An arginine stands on a helix of the target, offering a binder both a charged tip and a long hydrocarbon stem, near a patch of alanine, phenylalanine and leucine. The target is an antibiotic biosynthesis monooxygenase family protein from Pseudonocardiaceae, possibly one domain of it.

Target sequence: MIVLVNKMTVLGSAETYERLYERAGRYMEEQPGLIRYQLARSQKQPDVYFNVAEWETAEAFEQAARGERFAELLADLTGLVESDQDVYQVVFEGAPTSGE

Starting minibinder, 94 residues: QRRRILERAFRRFLRLLRKNDKIPEKDREFFYYIWYLIFQGNPRAFREAKSLLREYLQSGNPRARELARFLLKAIEELEREEEEERRRRRRLLQ

Predicted starting complex, target first:
């Protein structure tokens, strides 16, 4: 399992970006190997977002990134965001102890 | 400046891809992945993209060599712009 973290700085309309990102999310939900993802918006820097996505393998994400539909989604995002992405190994994870 | 370079590179990429409609699906997937790396815009992604493109020029489909060369040139332009930006910032901080 890998974690893909993508910091995005929006250069234009945040509303437009969120709509486009939702379409990218729907595409990724259809791809083999996606475990889960979240898009978070910075409270202190409202133009900054973090996408955190868990994939079974780096290869699964790379295969998803080879899709024509993904390239079309990136085309729509060109000029609207600056992206800084990296891949991480999970070192720890945990969950709260359930009560009842 | 960076945004303009990306937008021009993307328009040219689409034109070259459409003009060469005989490119097999596997090769189109390769170029979509290269574009994903360019969109990331960080030094590691650029290094990976250039390495893949240089290998493609040696052993890839000859019909798509123009596209591969174009993408290499686009990456180099983006890197020069980023280096120039870093130099401007250093001067302002001194």
């Amino acid at each position: 399992m890998i974690v893909l973290v993508n910091k995005m700085t929006v250069l234009g309309s945040a509303e437009t970006y969120e709509r486009l990102y939702e379409r990218a999310g729907r595409y990724m939900e259809e791809q083999p190997g996606l475990i889960r993802y979240q898009l978070a918006r910075s409270q202190k820097q409202p133009d900054v977002y973090f996408n955190v996505a868990e994939w079974e393998t780096a290869e699964a994400f790379e295969q998803a990134a080879r899709g024509e539909r993904f390239a079309e989604l990136l085309a729509d995002l060109t000029g609207l965001v600056e992206s800084d992405q990296d891949v991480y190994q999970v070192v720890f994870e945990g969950a709260p102890t359930s009560g009842e | 400046q960076r945004r303009r370079i990306l937008e021009r590179a993307f328009r040219r990429f689409l034109r070259l891809l459409r003009k060469n409609d005989k490119i097999p699906e596997k090769d189109r997937e390769f170029f979509y992945y290269i574009w994903y790396l360019i969109f990331q815009g960080n030094p590691r992604a650029f290094r990976e993209a250039k390495s893949l493109l240089r290998e493609y020029l040696q052993s890839g489909n000859p019909r798509a060599r123009e596209l591969a060369r174009f993408l290499l040139k686009a990456i180099e332009e983006l890197e020069r712009e980023e280096e120039e930006e870093r130099r401007r910032r250093r001067r302002l901080l001194q």

Every structure here is computed, and every effect on binding is a model's judgment of the interface rather than a measurement.

That arginine is target Arg66, and against it lie Glu29, Tyr32 and Tyr33 of the binder's second helix. Further along, binder Tyr36 and Phe39 cover the hydrophobic patch around target Leu74. From the binder's first helix, Arg3 meets target Gly79 and Phe10 meets target Ala75. All swaps are in the binder.

What does reversing a charge on the first helix, Glu7Lys, do?

Result: Predicted binding is essentially unchanged. Glutamate grazes target Thr78 and Gly79, whereas lysine rests against Thr78. Elsewhere, binder Gln40 loses its hydrogen bond to target Ser83. The swap is not kept.

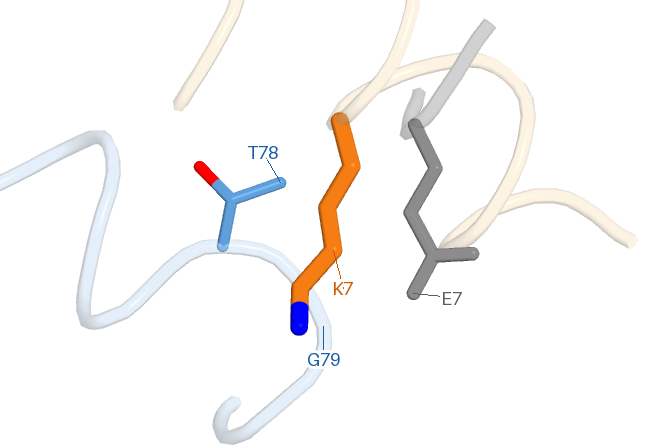
Glu7Lys beside target Thr78 and Gly79, with the old side chain gray, the new one orange and target residues blue. Each close-up shows one of several predicted models, with close polar atoms joined by dashes; only those that persist from model to model count as bonds in the text.

How does Arg44Lys, on the third helix, fare?

Result: The mutant ranks about the same and is set aside. The salt bridge to target Asp86 disappears while binder Arg18 gains one to target Glu72, so the original bridge may be either dispensable or compensated for.

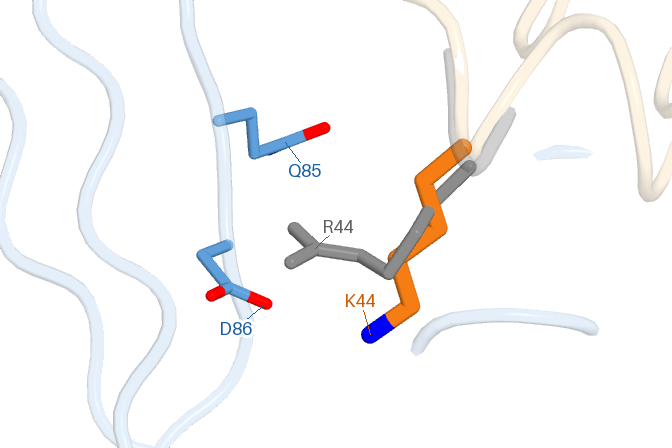
Arg44Lys near target Gln85 and Asp86.

What if a loop takes a proline, Asn42Pro?

Result: By the model, binding is about as likely as before. Faint contact with target Asp84 and Gln85 goes, and binder Phe10 picks up target Ala71. The starting design stays.

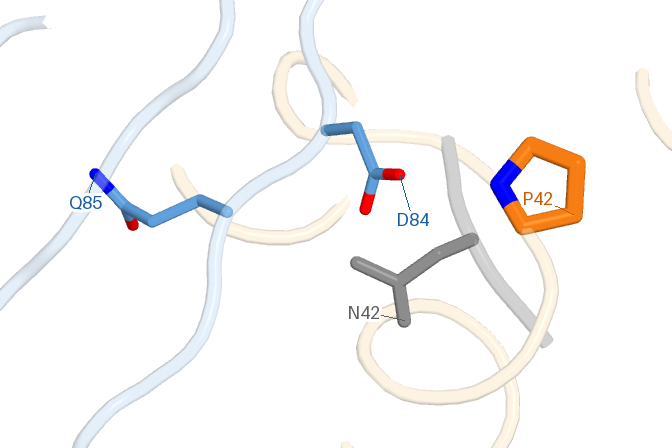
Asn42Pro with target Asp84 and Gln85.

What happens when Glu29Asp and Gln40Asn shorten two side chains on the second helix?

Result: The mutant ranks worse. Asp29 hardly reaches target Arg66, and Asn40 stays against target Gln85 but loses the hydrogen bond to target Ser83. Binder Asn42 gains one to the Gln85 backbone. Lost reach is a plausible cause, though neither swap can be singled out.

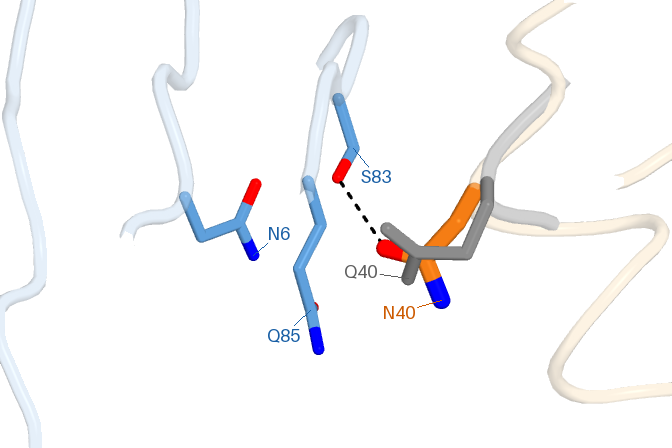
Gln40Asn among target Asn6, Ser83 and Gln85.

And removing a charge, with Glu7Asn?

Result: The ranking barely moves. Asparagine only brushes target Thr78, and binder Gln40 again lets go of target Ser83. With acid, base and amide faring alike, position 7 seems peripheral, and glutamate stays.

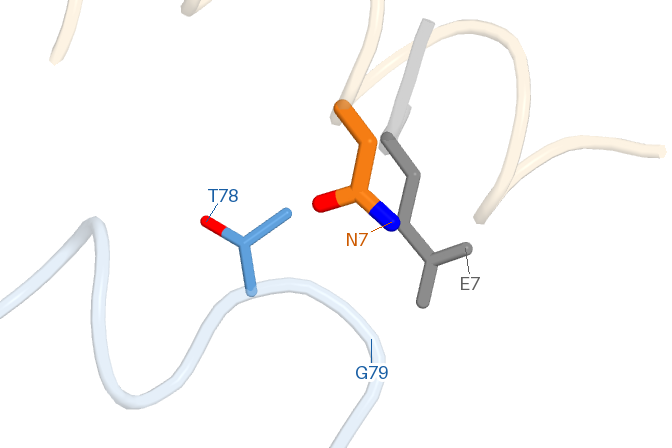
Glu7Asn next to target Thr78 and Gly79.

What follows from Tyr33Met, in the second helix?

Result: Predicted binding is greatly reduced. Tyrosine lies across target Glu62, Ala65 and Arg66, and with methionine the model cannot place the binder reliably. A flexible chain probably cannot cover this helical surface as a broad ring does.

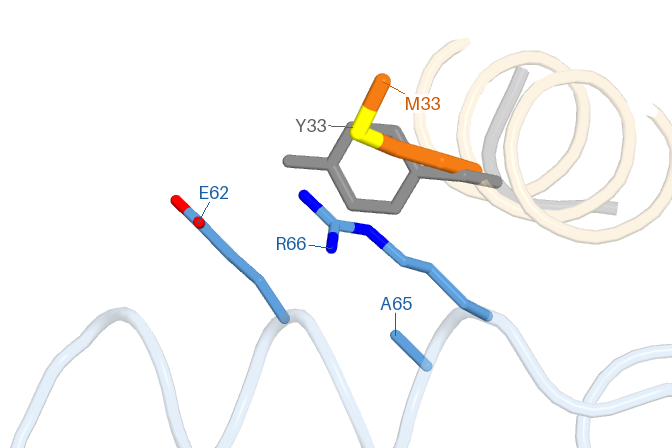
Tyr33Met with target Glu62, Ala65 and Arg66.

How about methionine one turn earlier, Glu29Met?

Result: This mutant is predicted to bind more weakly. Methionine still lies against target Arg66, and binder Phe30 joins it. Glutamate's advantage may be that it combines reach with a charge opposite to arginine's, since aspartate and methionine each offer only one of these.

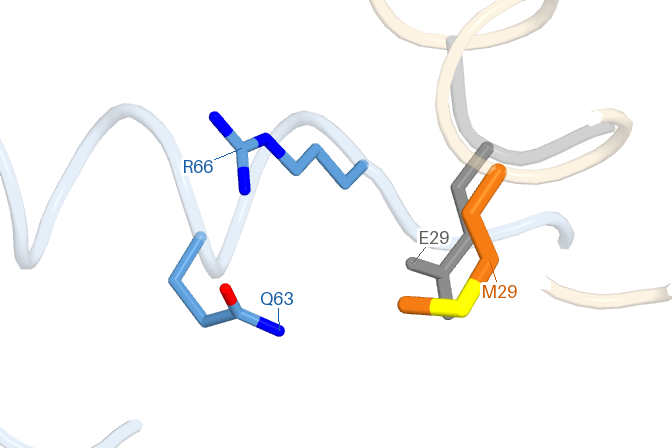
Glu29Met near target Gln63 and Arg66.

What comes of pairing Leu6Tyr with Tyr36Thr?

Result: The pair ranks far worse, with no dependable binding pose. Leu6 only skims target Thr78, whereas Tyr36 nestles among target Phe61, Ala65, Phe70 and Leu74 and hydrogen-bonds to Gln85. Threonine is too small to fill that space, making it the likelier, though unproven, cause.

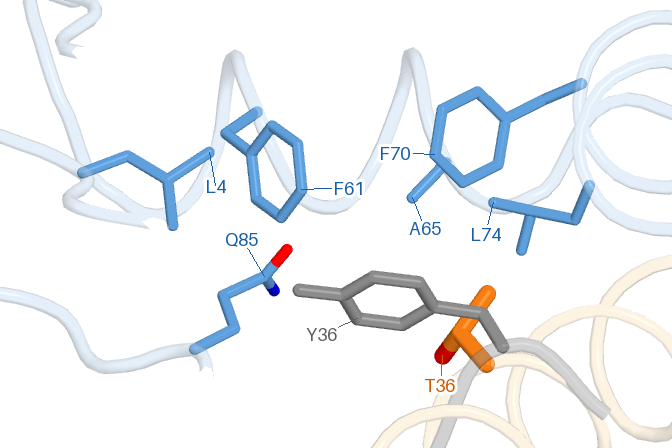
Tyr36Thr amid target Leu4, Phe61, Ala65, Phe70, Leu74 and Gln85.

Where do Glu29Trp and Trp35His, both on the second helix, leave the design?

Result: It is far inferior by the score, and its placement becomes uncertain. A bulky ring may crowd target Arg66. Trp35 has only glancing contact with target Leu74 and Thr78 but might support the binder's fold. The two effects cannot be separated.

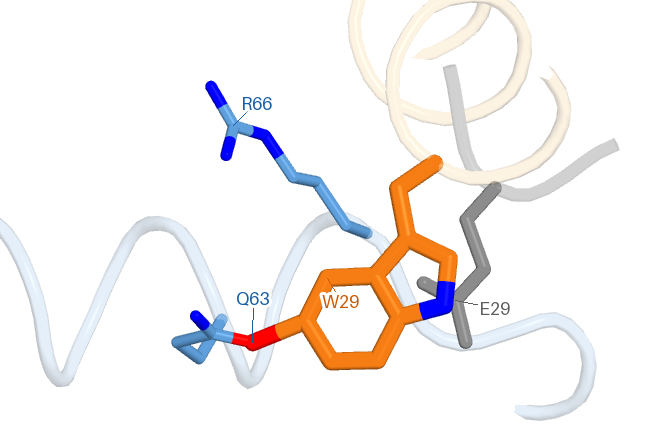
Glu29Trp beside target Gln63 and Arg66.

What do Tyr32Phe and Phe39Leu do together?

Result: Predicted binding is reduced, and no trustworthy pose emerges. Tyr32 lies along target Arg66, Glu68 and Ala71 and hydrogen-bonds to Glu68, but phenylalanine lacks its hydroxyl. Leucine offers less surface than Phe39 to target Leu74, Leu77 and Val81. Either loss could matter.

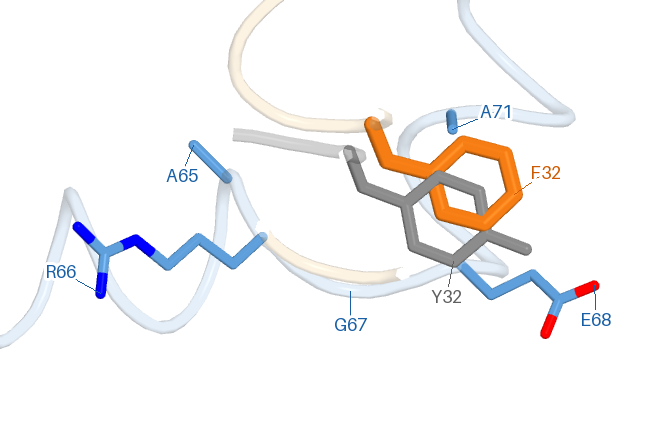
Tyr32Phe with target Ala65, Arg66, Gly67, Glu68 and Ala71.

What about Asp21Pro, in the loop between the first two helices?

Result: The mutant ranks far better and becomes the best design so far. Neither residue has steady contact with the target. Binder Phe10 gains target Ala71, binder Phe39 trades target Leu77 for Ala75, and binder Gln40 leaves target Ser83 and Gln85. These shifts do not clearly explain the gain. Proline restricts the backbone and may hold the helices in a favorable arrangement.

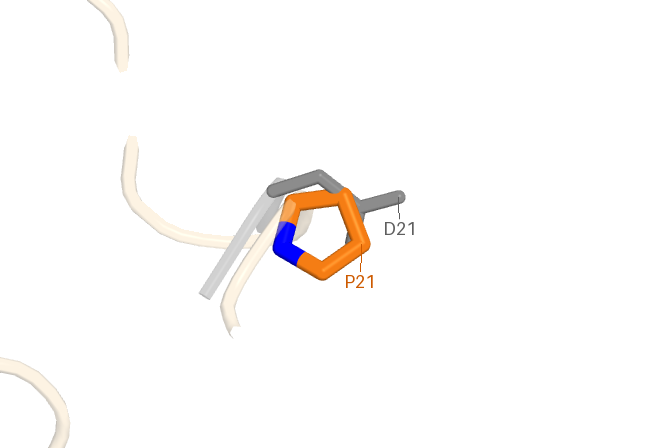
Asp21Pro, with the old binder laid onto the new pose and no target residue close enough to draw.

With Pro21 carried forward, what is the effect of Arg2Asn plus Phe39Leu?

Result: By the model, binding is far less likely. Position 2 has no lasting target contact either way. Leu39 keeps target Leu74 but loses Ala75, while binder Asn42 gains a hydrogen bond to the backbone of target Gln85. Both mutants carrying Phe39Leu suffer, which suggests the ring matters, although neither isolates it.

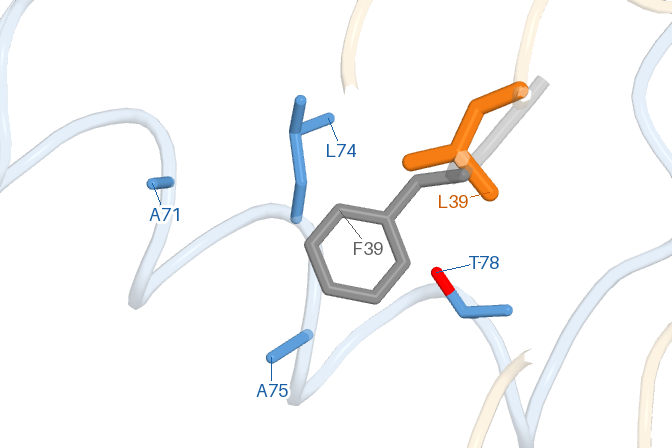
Phe39Leu among target Ala71, Leu74, Ala75 and Thr78.

How does Arg3Tyr, near the start of the first helix, turn out?

Result: It ranks worse. Arginine leans on target Thr78, whereas tyrosine meets target Leu11, Gly79 and Glu82, hydrogen-bonding to the last. Binder Phe39, however, loses target Ala75, so the gain at the edge may come at the center's expense.

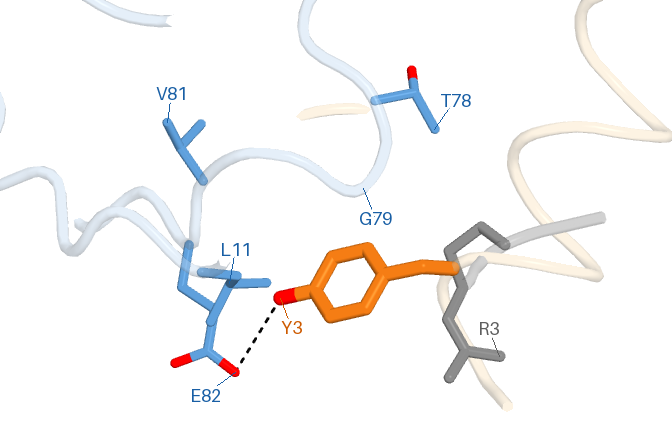
Arg3Tyr with target Leu11, Thr78, Gly79, Val81 and Glu82.

What if the first helix takes Leu6Ile and Leu14Met?

Result: Predicted binding is improved, and both swaps join the best design so far. Ile6 touches target Thr78 more lightly than leucine does, while Met14 reaches target Glu68 from a position previously without steady contact. Methionine's length may help, but the credit belongs to the pair.

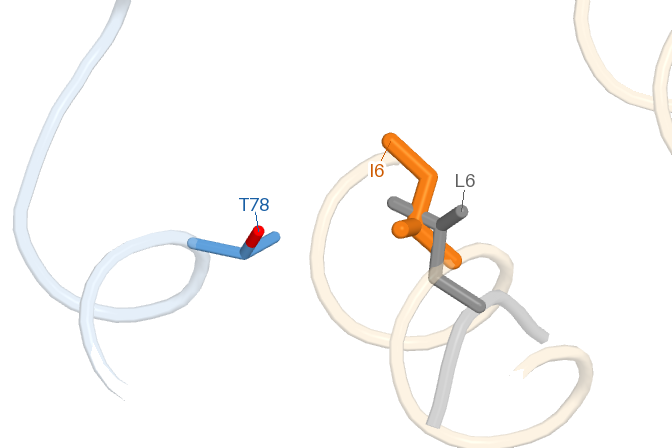
Leu6Ile beside target Thr78.

What happens when that isoleucine turns polar, in Ile6Gln?

Result: The mutant is predicted to bind far more weakly. Both residues merely graze target Thr78, but binder Arg3 loses Thr78 and binder Phe39 slips from target Ala75 to Leu77. A hydrophobic side chain here may help seat the helices.

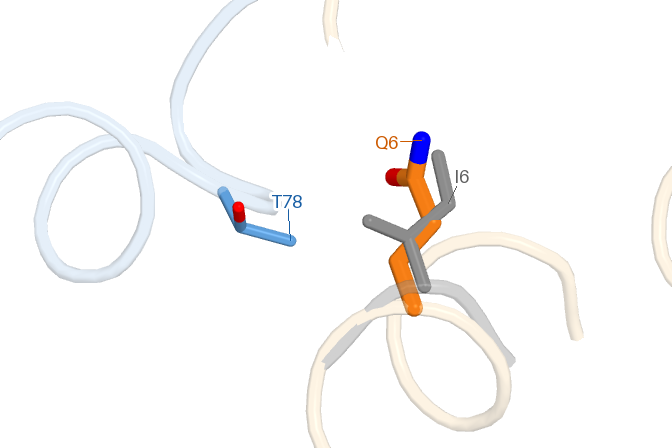
Ile6Gln next to target Thr78.

How does the second helix respond to Tyr32Lys?

Result: The mutant ranks far worse, and the model finds no convincing placement. Tyrosine spans target Arg66, Gly67, Glu68 and Ala71, with a hydrogen bond to Glu68. Lysine could in principle pair with Glu68, but it lacks the flat ring and may be repelled by Arg66.

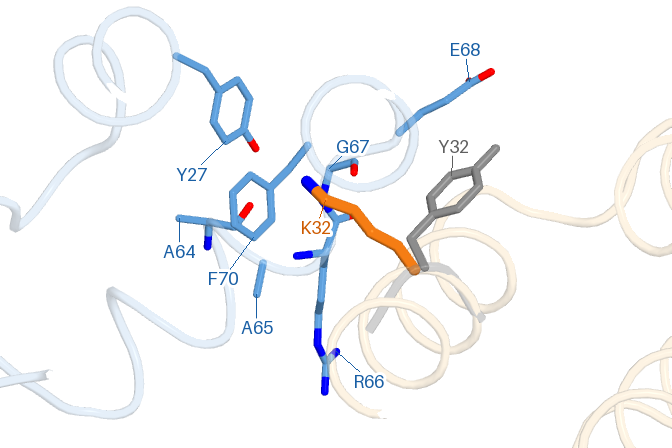
Tyr32Lys laid onto the earlier design's pose, near target residues including Arg66, Gly67 and Glu68.

What does Arg3Tyr do now that Ile6 and Met14 are present?

Result: It is superior by the score and is kept. Arginine contacts target Leu11 and Thr78. Tyrosine retains both, adds target Gly79 and hydrogen-bonds to target Glu82, this time with no loss at binder Phe39. The altered first helix presumably accommodates the ring better, so a swap's value can depend on its background.

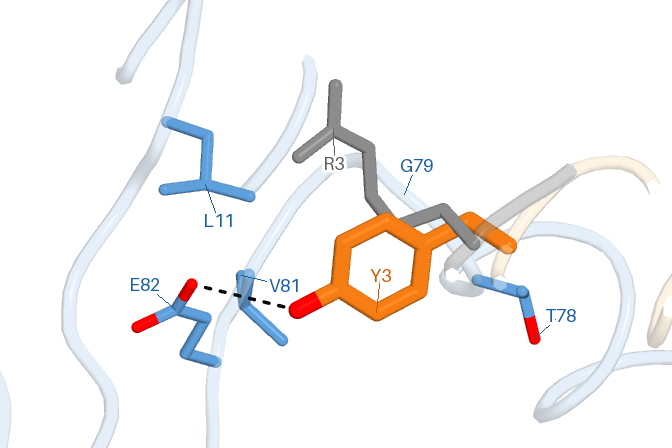
Arg3Tyr among target Leu11, Thr78, Gly79, Val81 and Glu82.

What comes of exchanging basic residues, Lys19Arg with Arg44Lys?

Result: Predicted binding holds about level, and neither swap is adopted. Charge is preserved, and neither position steadily touches the target before or after.

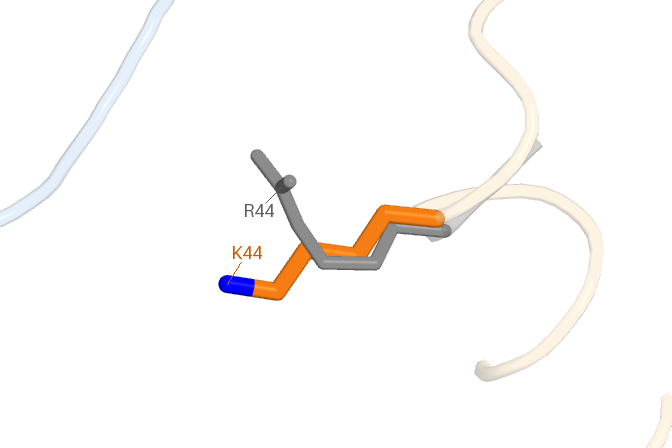
Arg44Lys, with no target residue near enough to draw.

The best design overall carries Arg3Tyr, Leu6Ile, Leu14Met and Asp21Pro, and it ranks far better than the start.

Final sequence: QRYRIIERAFRRFMRLLRKNPKIPEKDREFFYYIWYLIFQGNPRAFREAKSLLREYLQSGNPRARELARFLLKAIEELEREEEEERRRRRRLLQ

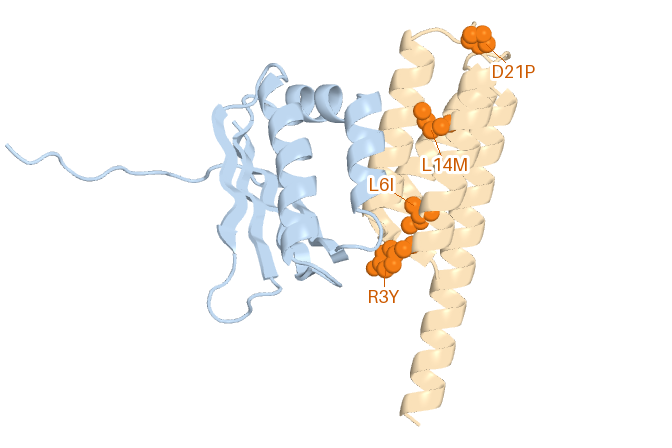
The whole final complex, target pale blue and binder pale orange, with side chains that differ from the start as orange spheres.

What, then, does this target want? The predictions favor an aromatic face on the binder's second helix: Tyr32 and Tyr33 around target Arg66, Tyr36 against target Phe61, Phe70 and Leu74, and Phe39 over target Ala71, Leu74 and Ala75. Tyr32 and Tyr36 also hydrogen-bond to target Glu68 and Gln85 respectively, and glutamate is the preferred residue tried at binder position 29.

On the binder's first helix, they favor Ile6 with Met14 and, in that setting, Tyr3 reaching target Glu82. In the final model, binder Phe10 also covers target Ala71, Glu72 and Ala75, and binder Arg11 forms salt bridges with target Glu72 and Asp76, though no mutant tests either. Proline is favored at loop position 21, away from the interface, while the swaps tried at binder positions 7, 19, 42 and 44 matter little.

The predictions argue against stripping the second helix's rings or hydroxyls, replacing Glu29, or putting a polar residue such as glutamine at binder position 6.